# Substitutions in a nanobody designed against an Actinomycetes antitoxin

The target, an antitoxin from Actinomycetes (possibly one domain of it): MSRVRIDRQAAKKLGRGMGDRLSAIIDAIAASHGDKSVDEIEAELDRQMAVAGVTGGSWRGTAEAIAAGETVDLRAP

The starting nanobody, a VHH of 119 residues: EVQLLESGGGLVQPGGSLRLSCAASGRTSEIDIMAWFRQAPGKERELVSEIDTDGNTKYADSVKGRFTISRDNSKNTLYLQMNSLKPEDTAVYYCNAAIKFGDLYLHYWGQGTLVTVSS

The predicted pose of the binder on its target:
Amino acid sequence: MSRVRIDRQAAKKLGRGMGDRLSAIIDAIAASHGDKSVDEIEAELDRQMAVAGVTGGSWRGTAEAIAAGETVDLRAP
Amino acid sequence: EVQLLESGGGLVQPGGSLRLSCAASGRTSEIDIMAWFRQAPGKERELVSEIDTDGNTKYADSVKGRFTISRDNSKNTLYLQMNSLKPEDTAVYYCNAAIKFGDLYLHYWGQGTLVTVSS
Repeated sequence: MSRVRIDRQAAKKLGRGMGDRLSAIIDAIAASHGDKSVDEIEAELDRQMAVAGVTGGSWRGTAEAIAAGETVDLRAP
Repeated sequence: EVQLLESGGGLVQPGGSLRLSCAASGRTSEIDIMAWFRQAPGKERELVSEIDTDGNTKYADSVKGRFTISRDNSKNTLYLQMNSLKPEDTAVYYCNAAIKFGDLYLHYWGQGTLVTVSS
């Protein structure tokens, strides 16, 4: 079950393809790194997001949510 | 979503020229940066050139003076004029478009067009 919730405005701006890609990456890292430190989760997010064509910004908040076992919220900026 | 479609690749002799085109469709008004990347067999994908909405350009050292990137915003089309081609330029050339989403850049890629420089 996905741990990612994408708000309506974010979904429109991202588009379905990119929204699905981000959700899949976050869910995969939550499954593989959920018991790691926030630093380790953030580093893996940085790596996989860059491979998927997402650069810049910060994934720290997402890493914290993953480590805490919480839902990841993707909001429009 | 942005869809990118490259064209203009082919077989050319050393010293020859090719012009690549990339047609963008979808959410094209939000594109911030467009770029050409290339990937030679057995190598990692590398930046060839990029251009922003103001027309500022950057080039890899290996192509400076030989390649010219340009962008027609009214047609949402990216071009790469490749002159004085060398066998080392042989690669699949990919069009890339980047959209800002807050502090993030979202990159969209075309399928690529093959350029072969061979005698």

The site combined a helical patch on the target, around Ala10, Lys13, Leu14 and Met18, with a loop running from Gly53 to Trp59. The binder reached both mainly through CDR3. Its Phe101, Leu106 and Tyr108 lay against the helical patch, while Asp103, Tyr105 and His107 made backbone hydrogen bonds to the loop.

Every structure and binding effect described here was computed, and none was measured. Residues are numbered sequentially along each chain, without an antibody numbering scheme. Each variant was built from, and compared with, the incumbent, meaning the best design so far.

## p.Leu106Val

Shortening this CDR3 side chain left computed binding about level. Valine still touched the target's Leu14, Met18 and Val54, as leucine had, so a smaller branched hydrocarbon appeared adequate for this greasy surface. The starting design remained the incumbent.

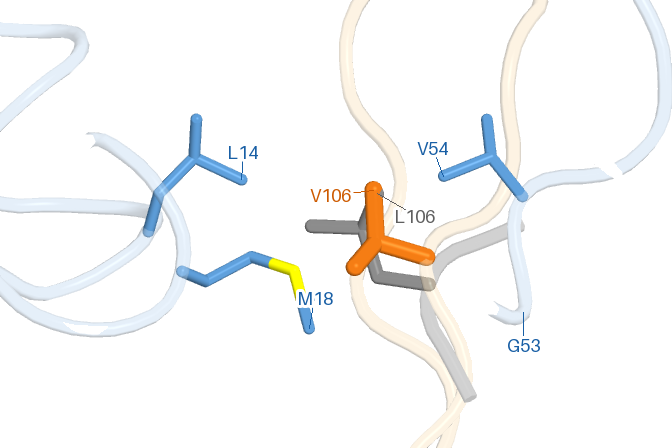
p.Leu106Val beside target Leu14, Met18 and Val54, with the old side chain gray, the new one orange and the target's residues blue. The close-ups each come from a single predicted structure, whose polar contacts are dashed; the text follows the consensus of the predictions, so the two can differ.

## p.Tyr105Arg

This CDR3 substitution was predicted to make little difference to binding, and was not kept. Both residues made the same backbone-to-backbone hydrogen bond with target Thr55. Such a bond does not use the side chain, which probably explains why a positive charge could replace an aromatic ring.

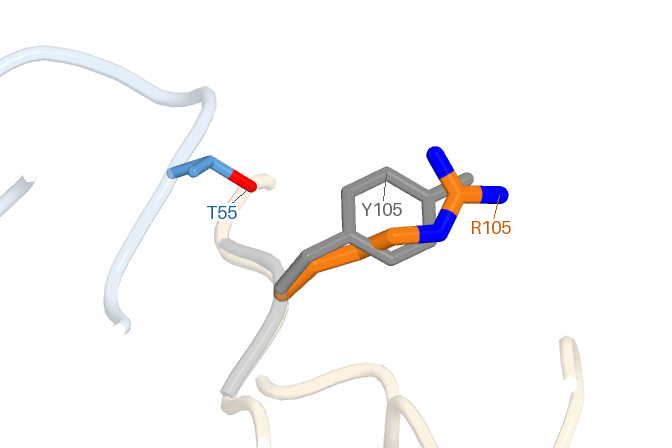
p.Tyr105Arg next to target Thr55.

## p.Tyr105Trp, p.Leu106Tyr and p.Tyr108Lys

Together, these CDR3 substitutions were predicted to diminish binding greatly. The variant could not be placed on the target with confidence, so its contacts are unknown. Crowding by the larger ring at 106, or a charge where Tyr108 had met target Met18, might have contributed, but neither was isolated.

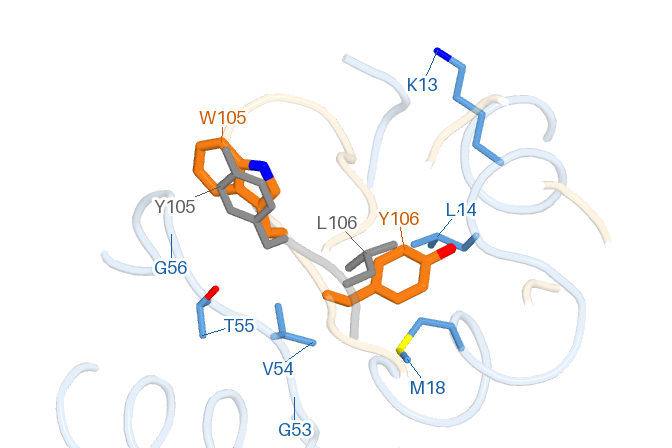
p.Leu106Tyr and p.Tyr105Trp with target Leu14, Met18, Val54 and Thr55.

## p.Asp103Thr, p.Leu106Val and p.Tyr108Leu

This CDR3 combination was expected to be a weaker binder. Thr103 preserved the backbone bond to target Gly57, but Val106 no longer reached target Leu14. Leu108 lost both of tyrosine's interactions, a hydrogen bond to the target's Leu14 backbone and packing against Met18. Since valine alone had been tolerated, position 108 was a plausible, though unproven, source of the decline.

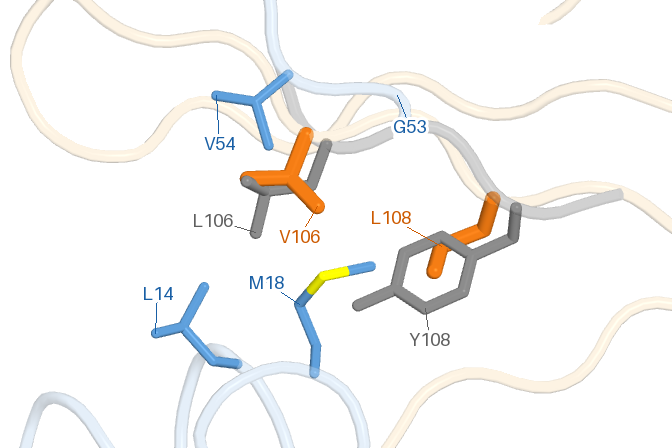
p.Leu106Val and p.Tyr108Leu near target Leu14, Met18 and Val54.

## p.Phe101Val, p.Gly102Ile and p.Leu106Arg

Computed binding fell steeply with these CDR3 changes, and no reliable bound arrangement emerged. They removed the ring lying against target Ala10, Lys13, Leu14 and Pro77, stiffened a flexible glycine position, and put a charge where leucine had met hydrophobic residues. Their separate effects could not be told apart.

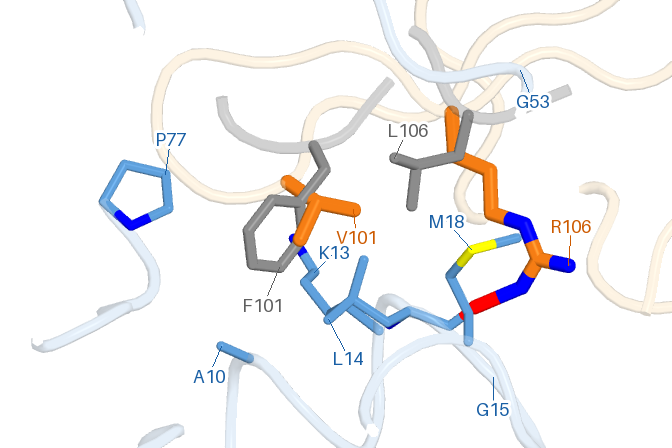
p.Leu106Arg and p.Phe101Val with target Ala10, Lys13, Leu14, Met18 and Pro77.

## p.Phe101Asp

On its own, this CDR3 substitution was predicted to diminish binding severely. The model gave no trustworthy placement for the variant. Phenylalanine had covered a largely nonpolar surface that included target Ala10, Leu14 and Pro77, and a short carboxylate, costly to strip of water, was probably a poor replacement.

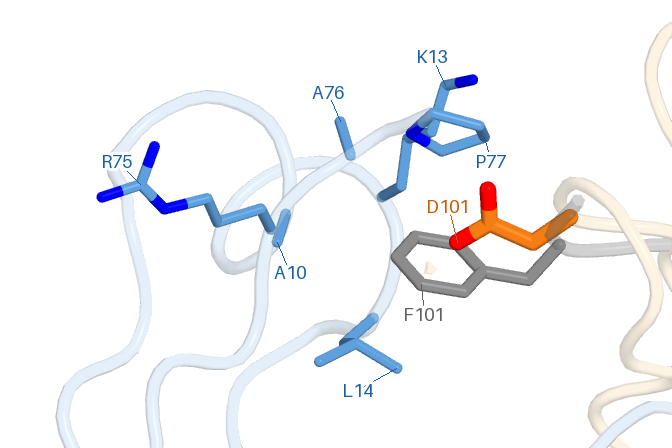
p.Phe101Asp among target Ala10, Lys13, Leu14 and Pro77.

## p.Leu104Phe

With phenylalanine at this CDR3 position, computed binding went up. Leucine had rested against target Val54, Gly57 and Trp59, and the ring kept those partners while adding Gly56 and Ser58. Glycines leave a loop's backbone exposed, which may suit a broad, flat side chain. Although binder Leu106 lost touch with target Met18, the variant became the incumbent.

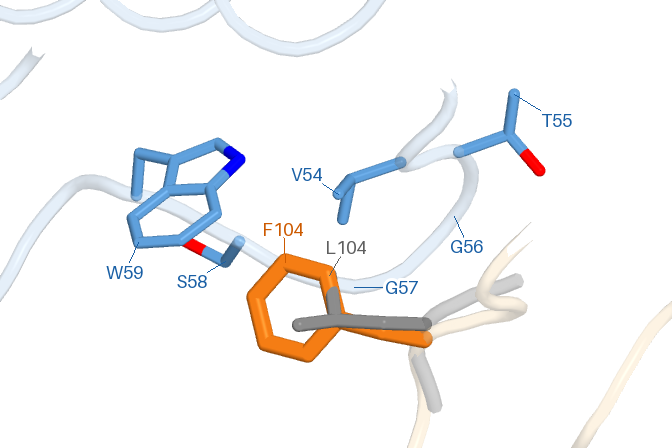
p.Leu104Phe against the target loop from Val54 to Trp59.

## p.Phe101Glu

Glutamate at 101 was expected to make a much weaker binder. It formed a salt bridge with target Lys13 and still touched Pro77, but gave up the ring's contacts with Ala10 and Leu14. The charge pair apparently could not repay the loss of nonpolar packing.

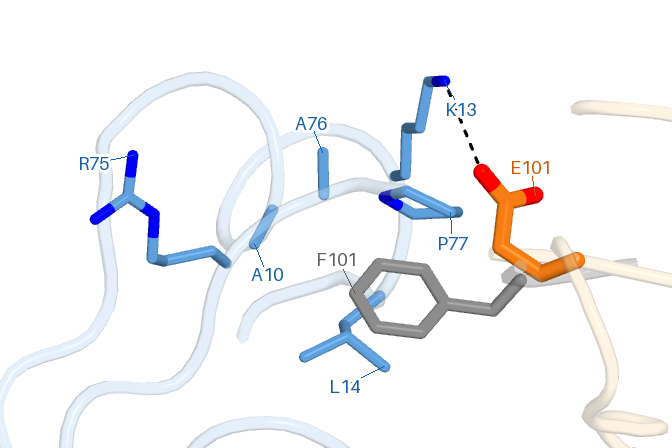
p.Phe101Glu with target Ala10, Lys13, Leu14 and Pro77.

## p.His107Asn

This CDR3 substitution was predicted to boost binding. Asparagine retained histidine's backbone bond to target Gly53 and a hydrogen bond to Thr55. It stopped packing against Thr55 but added a further bond to the Gly53 backbone, suggesting that a compact amide fitted this loop edge well.

Elsewhere, binder Leu106 regained target Met18, and binder Arg27 bonded to the target's Leu14 backbone as Tyr108 let go of it. The new incumbent carried both Phe104 and Asn107.

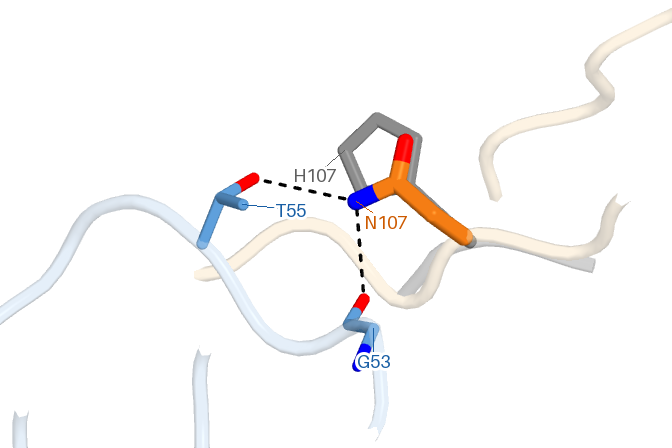
p.His107Asn beside target Gly53 and Thr55.

## p.Tyr108Glu

An acid at this CDR3 position was inferior by the score. Tyrosine had lain against target Met18, whereas glutamate only grazed Met18 and Arg21, forming no salt bridge. Losing the ring's contact with methionine was a likely cost.

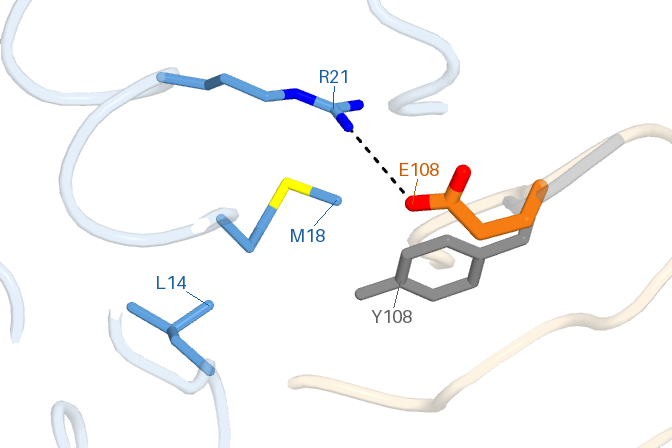
p.Tyr108Glu near target Leu14, Met18 and Arg21.

## p.Glu30Asp, p.Phe101Leu and p.Tyr105Phe

Computed binding went down for this combination. In CDR1, Asp30 lost glutamate's faint contact with target Lys13. In CDR3, Phe105 kept the backbone bond to target Thr55, while Leu101 held Lys13 and Leu14 but traded Ala10 and Pro77 for Ala76. The change at 101 was the natural suspect given the earlier variants, though it was not tested alone.

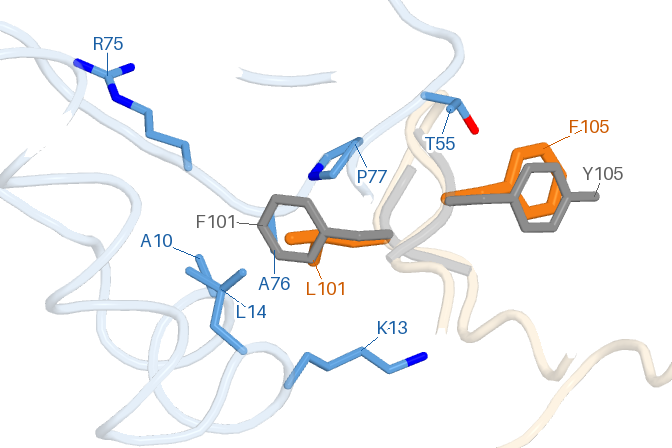
p.Phe101Leu and p.Tyr105Phe with target Ala10, Lys13, Leu14, Thr55, Ala76 and Pro77.

## p.Asn107Arg

Arginine here was predicted to diminish binding sharply. It kept the backbone bond and packing with target Gly53, and a hydrogen bond to Thr55, losing only asparagine's additional bond to Gly53. Histidine had lacked that bond too, so the contacts did not explain a drop this large. Arginine's length or charge may have been responsible.

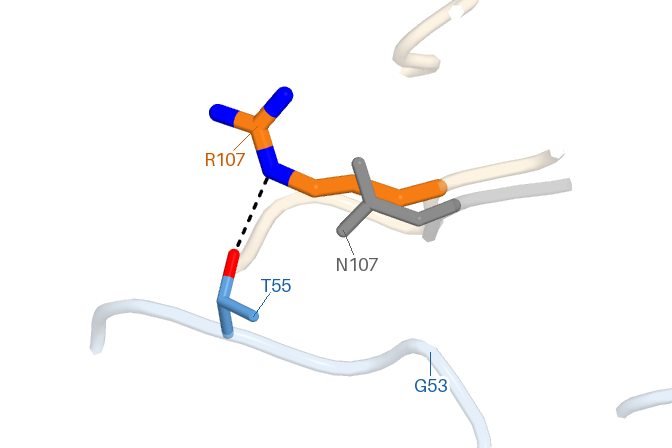
p.Asn107Arg beside target Gly53 and Thr55.

## p.Phe101Val

Taken alone, valine at 101 was far inferior by the score. It still touched target Ala10, Lys13 and Leu14, but not Pro77. Further along CDR3, Leu106 came away from target Val54, Asn107 stopped packing against Gly53, and Tyr108 left Met18. Hydrophobicity alone seemed insufficient, perhaps because the ring's bulk helped to seat the whole loop.

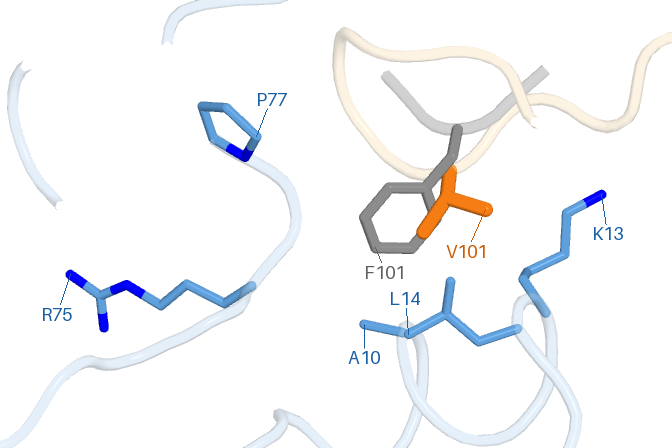
p.Phe101Val among target Ala10, Lys13, Leu14 and Pro77.

## p.Arg27Gln, p.Leu106Phe and p.Asn107Thr

This variant was expected to be a weaker binder. In CDR1, Gln27 merely brushed the target where arginine had bonded to the backbone of Lys13 and Leu14. Phe106 kept leucine's partners and also reached target Leu22, while Thr107 held its bonds to Gly53 but lost the one to Thr55. The missing hydrogen bonds may have outweighed the added packing, but no single substitution could be blamed.

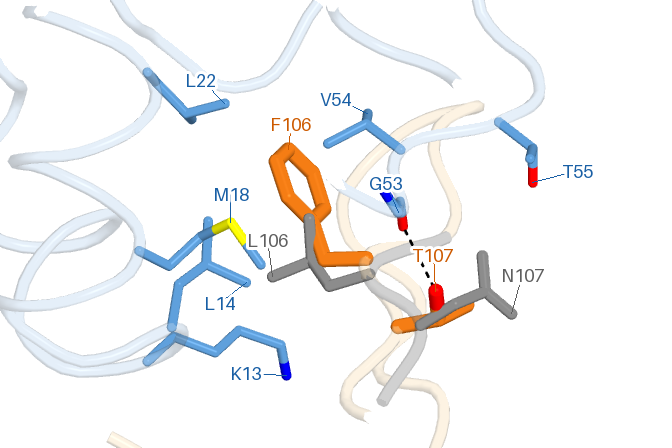
p.Leu106Phe and p.Asn107Thr with target Leu14, Met18, Leu22, Gly53, Val54 and Thr55.

## p.Leu106Ile

Computed binding was essentially unchanged, and leucine stayed. Isoleucine touched the same target residues, Leu14, Met18 and Val54, echoing the earlier tolerance for valine. Binder Glu30 and Asp32 gained salt bridges to target Lys13 and binder Phe101 left Pro77, with no clear net effect.

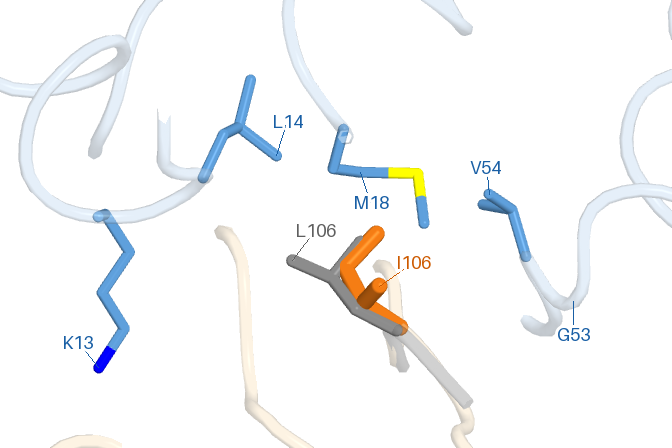
p.Leu106Ile against target Leu14, Met18 and Val54.

## p.Asp103Ser

Serine at this CDR3 position was neither superior nor inferior by the score, so the incumbent stood. The backbone bond to target Gly57 survived, and aspartate's charge appeared dispensable.

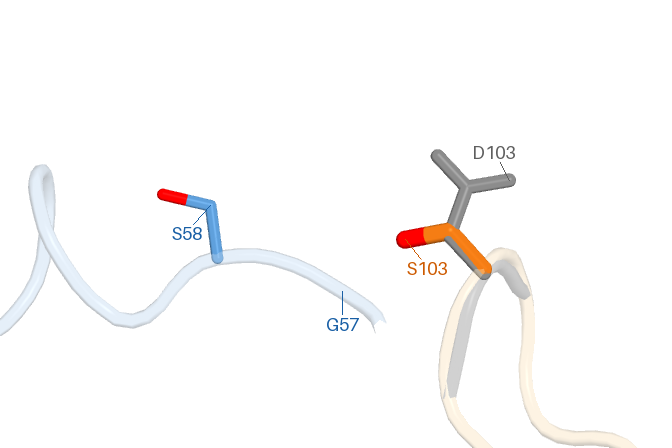
p.Asp103Ser next to target Gly57 and Ser58.

## p.Glu30Tyr, p.Asn56Ser and p.Gly102Val

These substitutions were together predicted to boost binding. In CDR1, Tyr30 lay against target Lys12 and Lys13, whose long hydrocarbon stems can support a ring, where glutamate had made only glancing contact with Lys13. In CDR3, glycine had just skimmed target Pro77, but Val102 packed against Leu74 and Arg75. Position 56 in CDR2 made no lasting contact before or after.

Binder Asp32 also gained a salt bridge with target Lys13, and binder Arg27 moved its hydrogen bonding to the Lys12 backbone. The added packing plausibly helped, although no substitution could be credited individually. All three were kept.

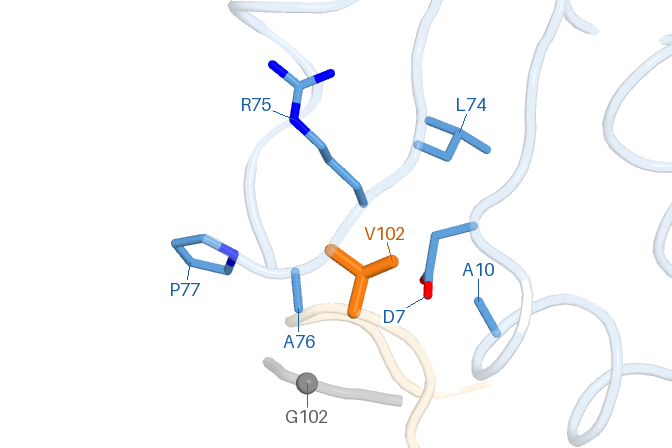
p.Gly102Val near target Leu74, Arg75, Ala76 and Pro77.

## The resulting design

That last incumbent was the best overall, carrying p.Glu30Tyr, p.Asn56Ser, p.Gly102Val, p.Leu104Phe and p.His107Asn. It was expected to be a much stronger binder than the starting design, and its interface was modelled with confidence.

The final sequence: EVQLLESGGGLVQPGGSLRLSCAASGRTSYIDIMAWFRQAPGKERELVSEIDTDGSTKYADSVKGRFTISRDNSKNTLYLQMNSLKPEDTAVYYCNAAIKFVDFYLNYWGQGTLVTVSS

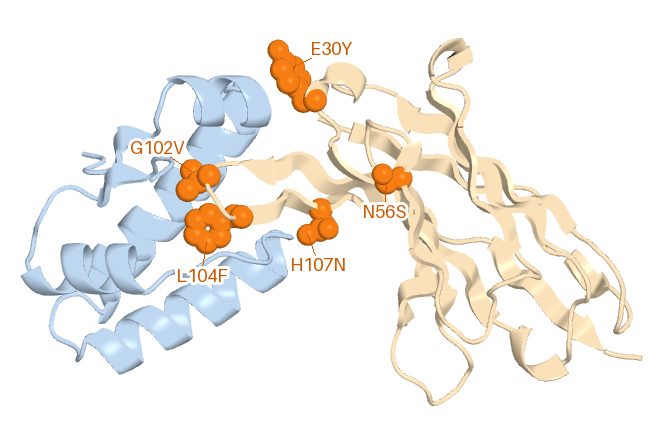
The whole final complex, with the target pale blue, the binder pale orange and the side chains that differ from the start as orange spheres.

## What this target wants from a binder

The predictions favored a CDR3 that laid hydrophobic side chains on the target while pairing its backbone with the Gly53 to Gly57 loop. Binder Phe101, which finally rested against target Ala10, Leu14, Leu22 and Val54, looked essential among the residues tried. A second phenylalanine at 104 suited the stretch from Val54 to Trp59, and position 106 accepted leucine, isoleucine or valine against Leu14 and Met18.

At binder position 107, the predictions preferred a small amide bonding to target Gly53 and Thr55. Positions 103 and 105 worked mainly through their backbones and tolerated serine and arginine, respectively. Tyr30 against the target's lysines and Val102 against Leu74 and Arg75 were favored as part of a group.

The predictions argued against acids or valine at binder position 101 and arginine at 107. They also disfavored glutamate at 108, although Tyr108 had no steady contact in the final model. Aromatic or charged residues at 106 deserved caution, having appeared only in combinations that lost ground.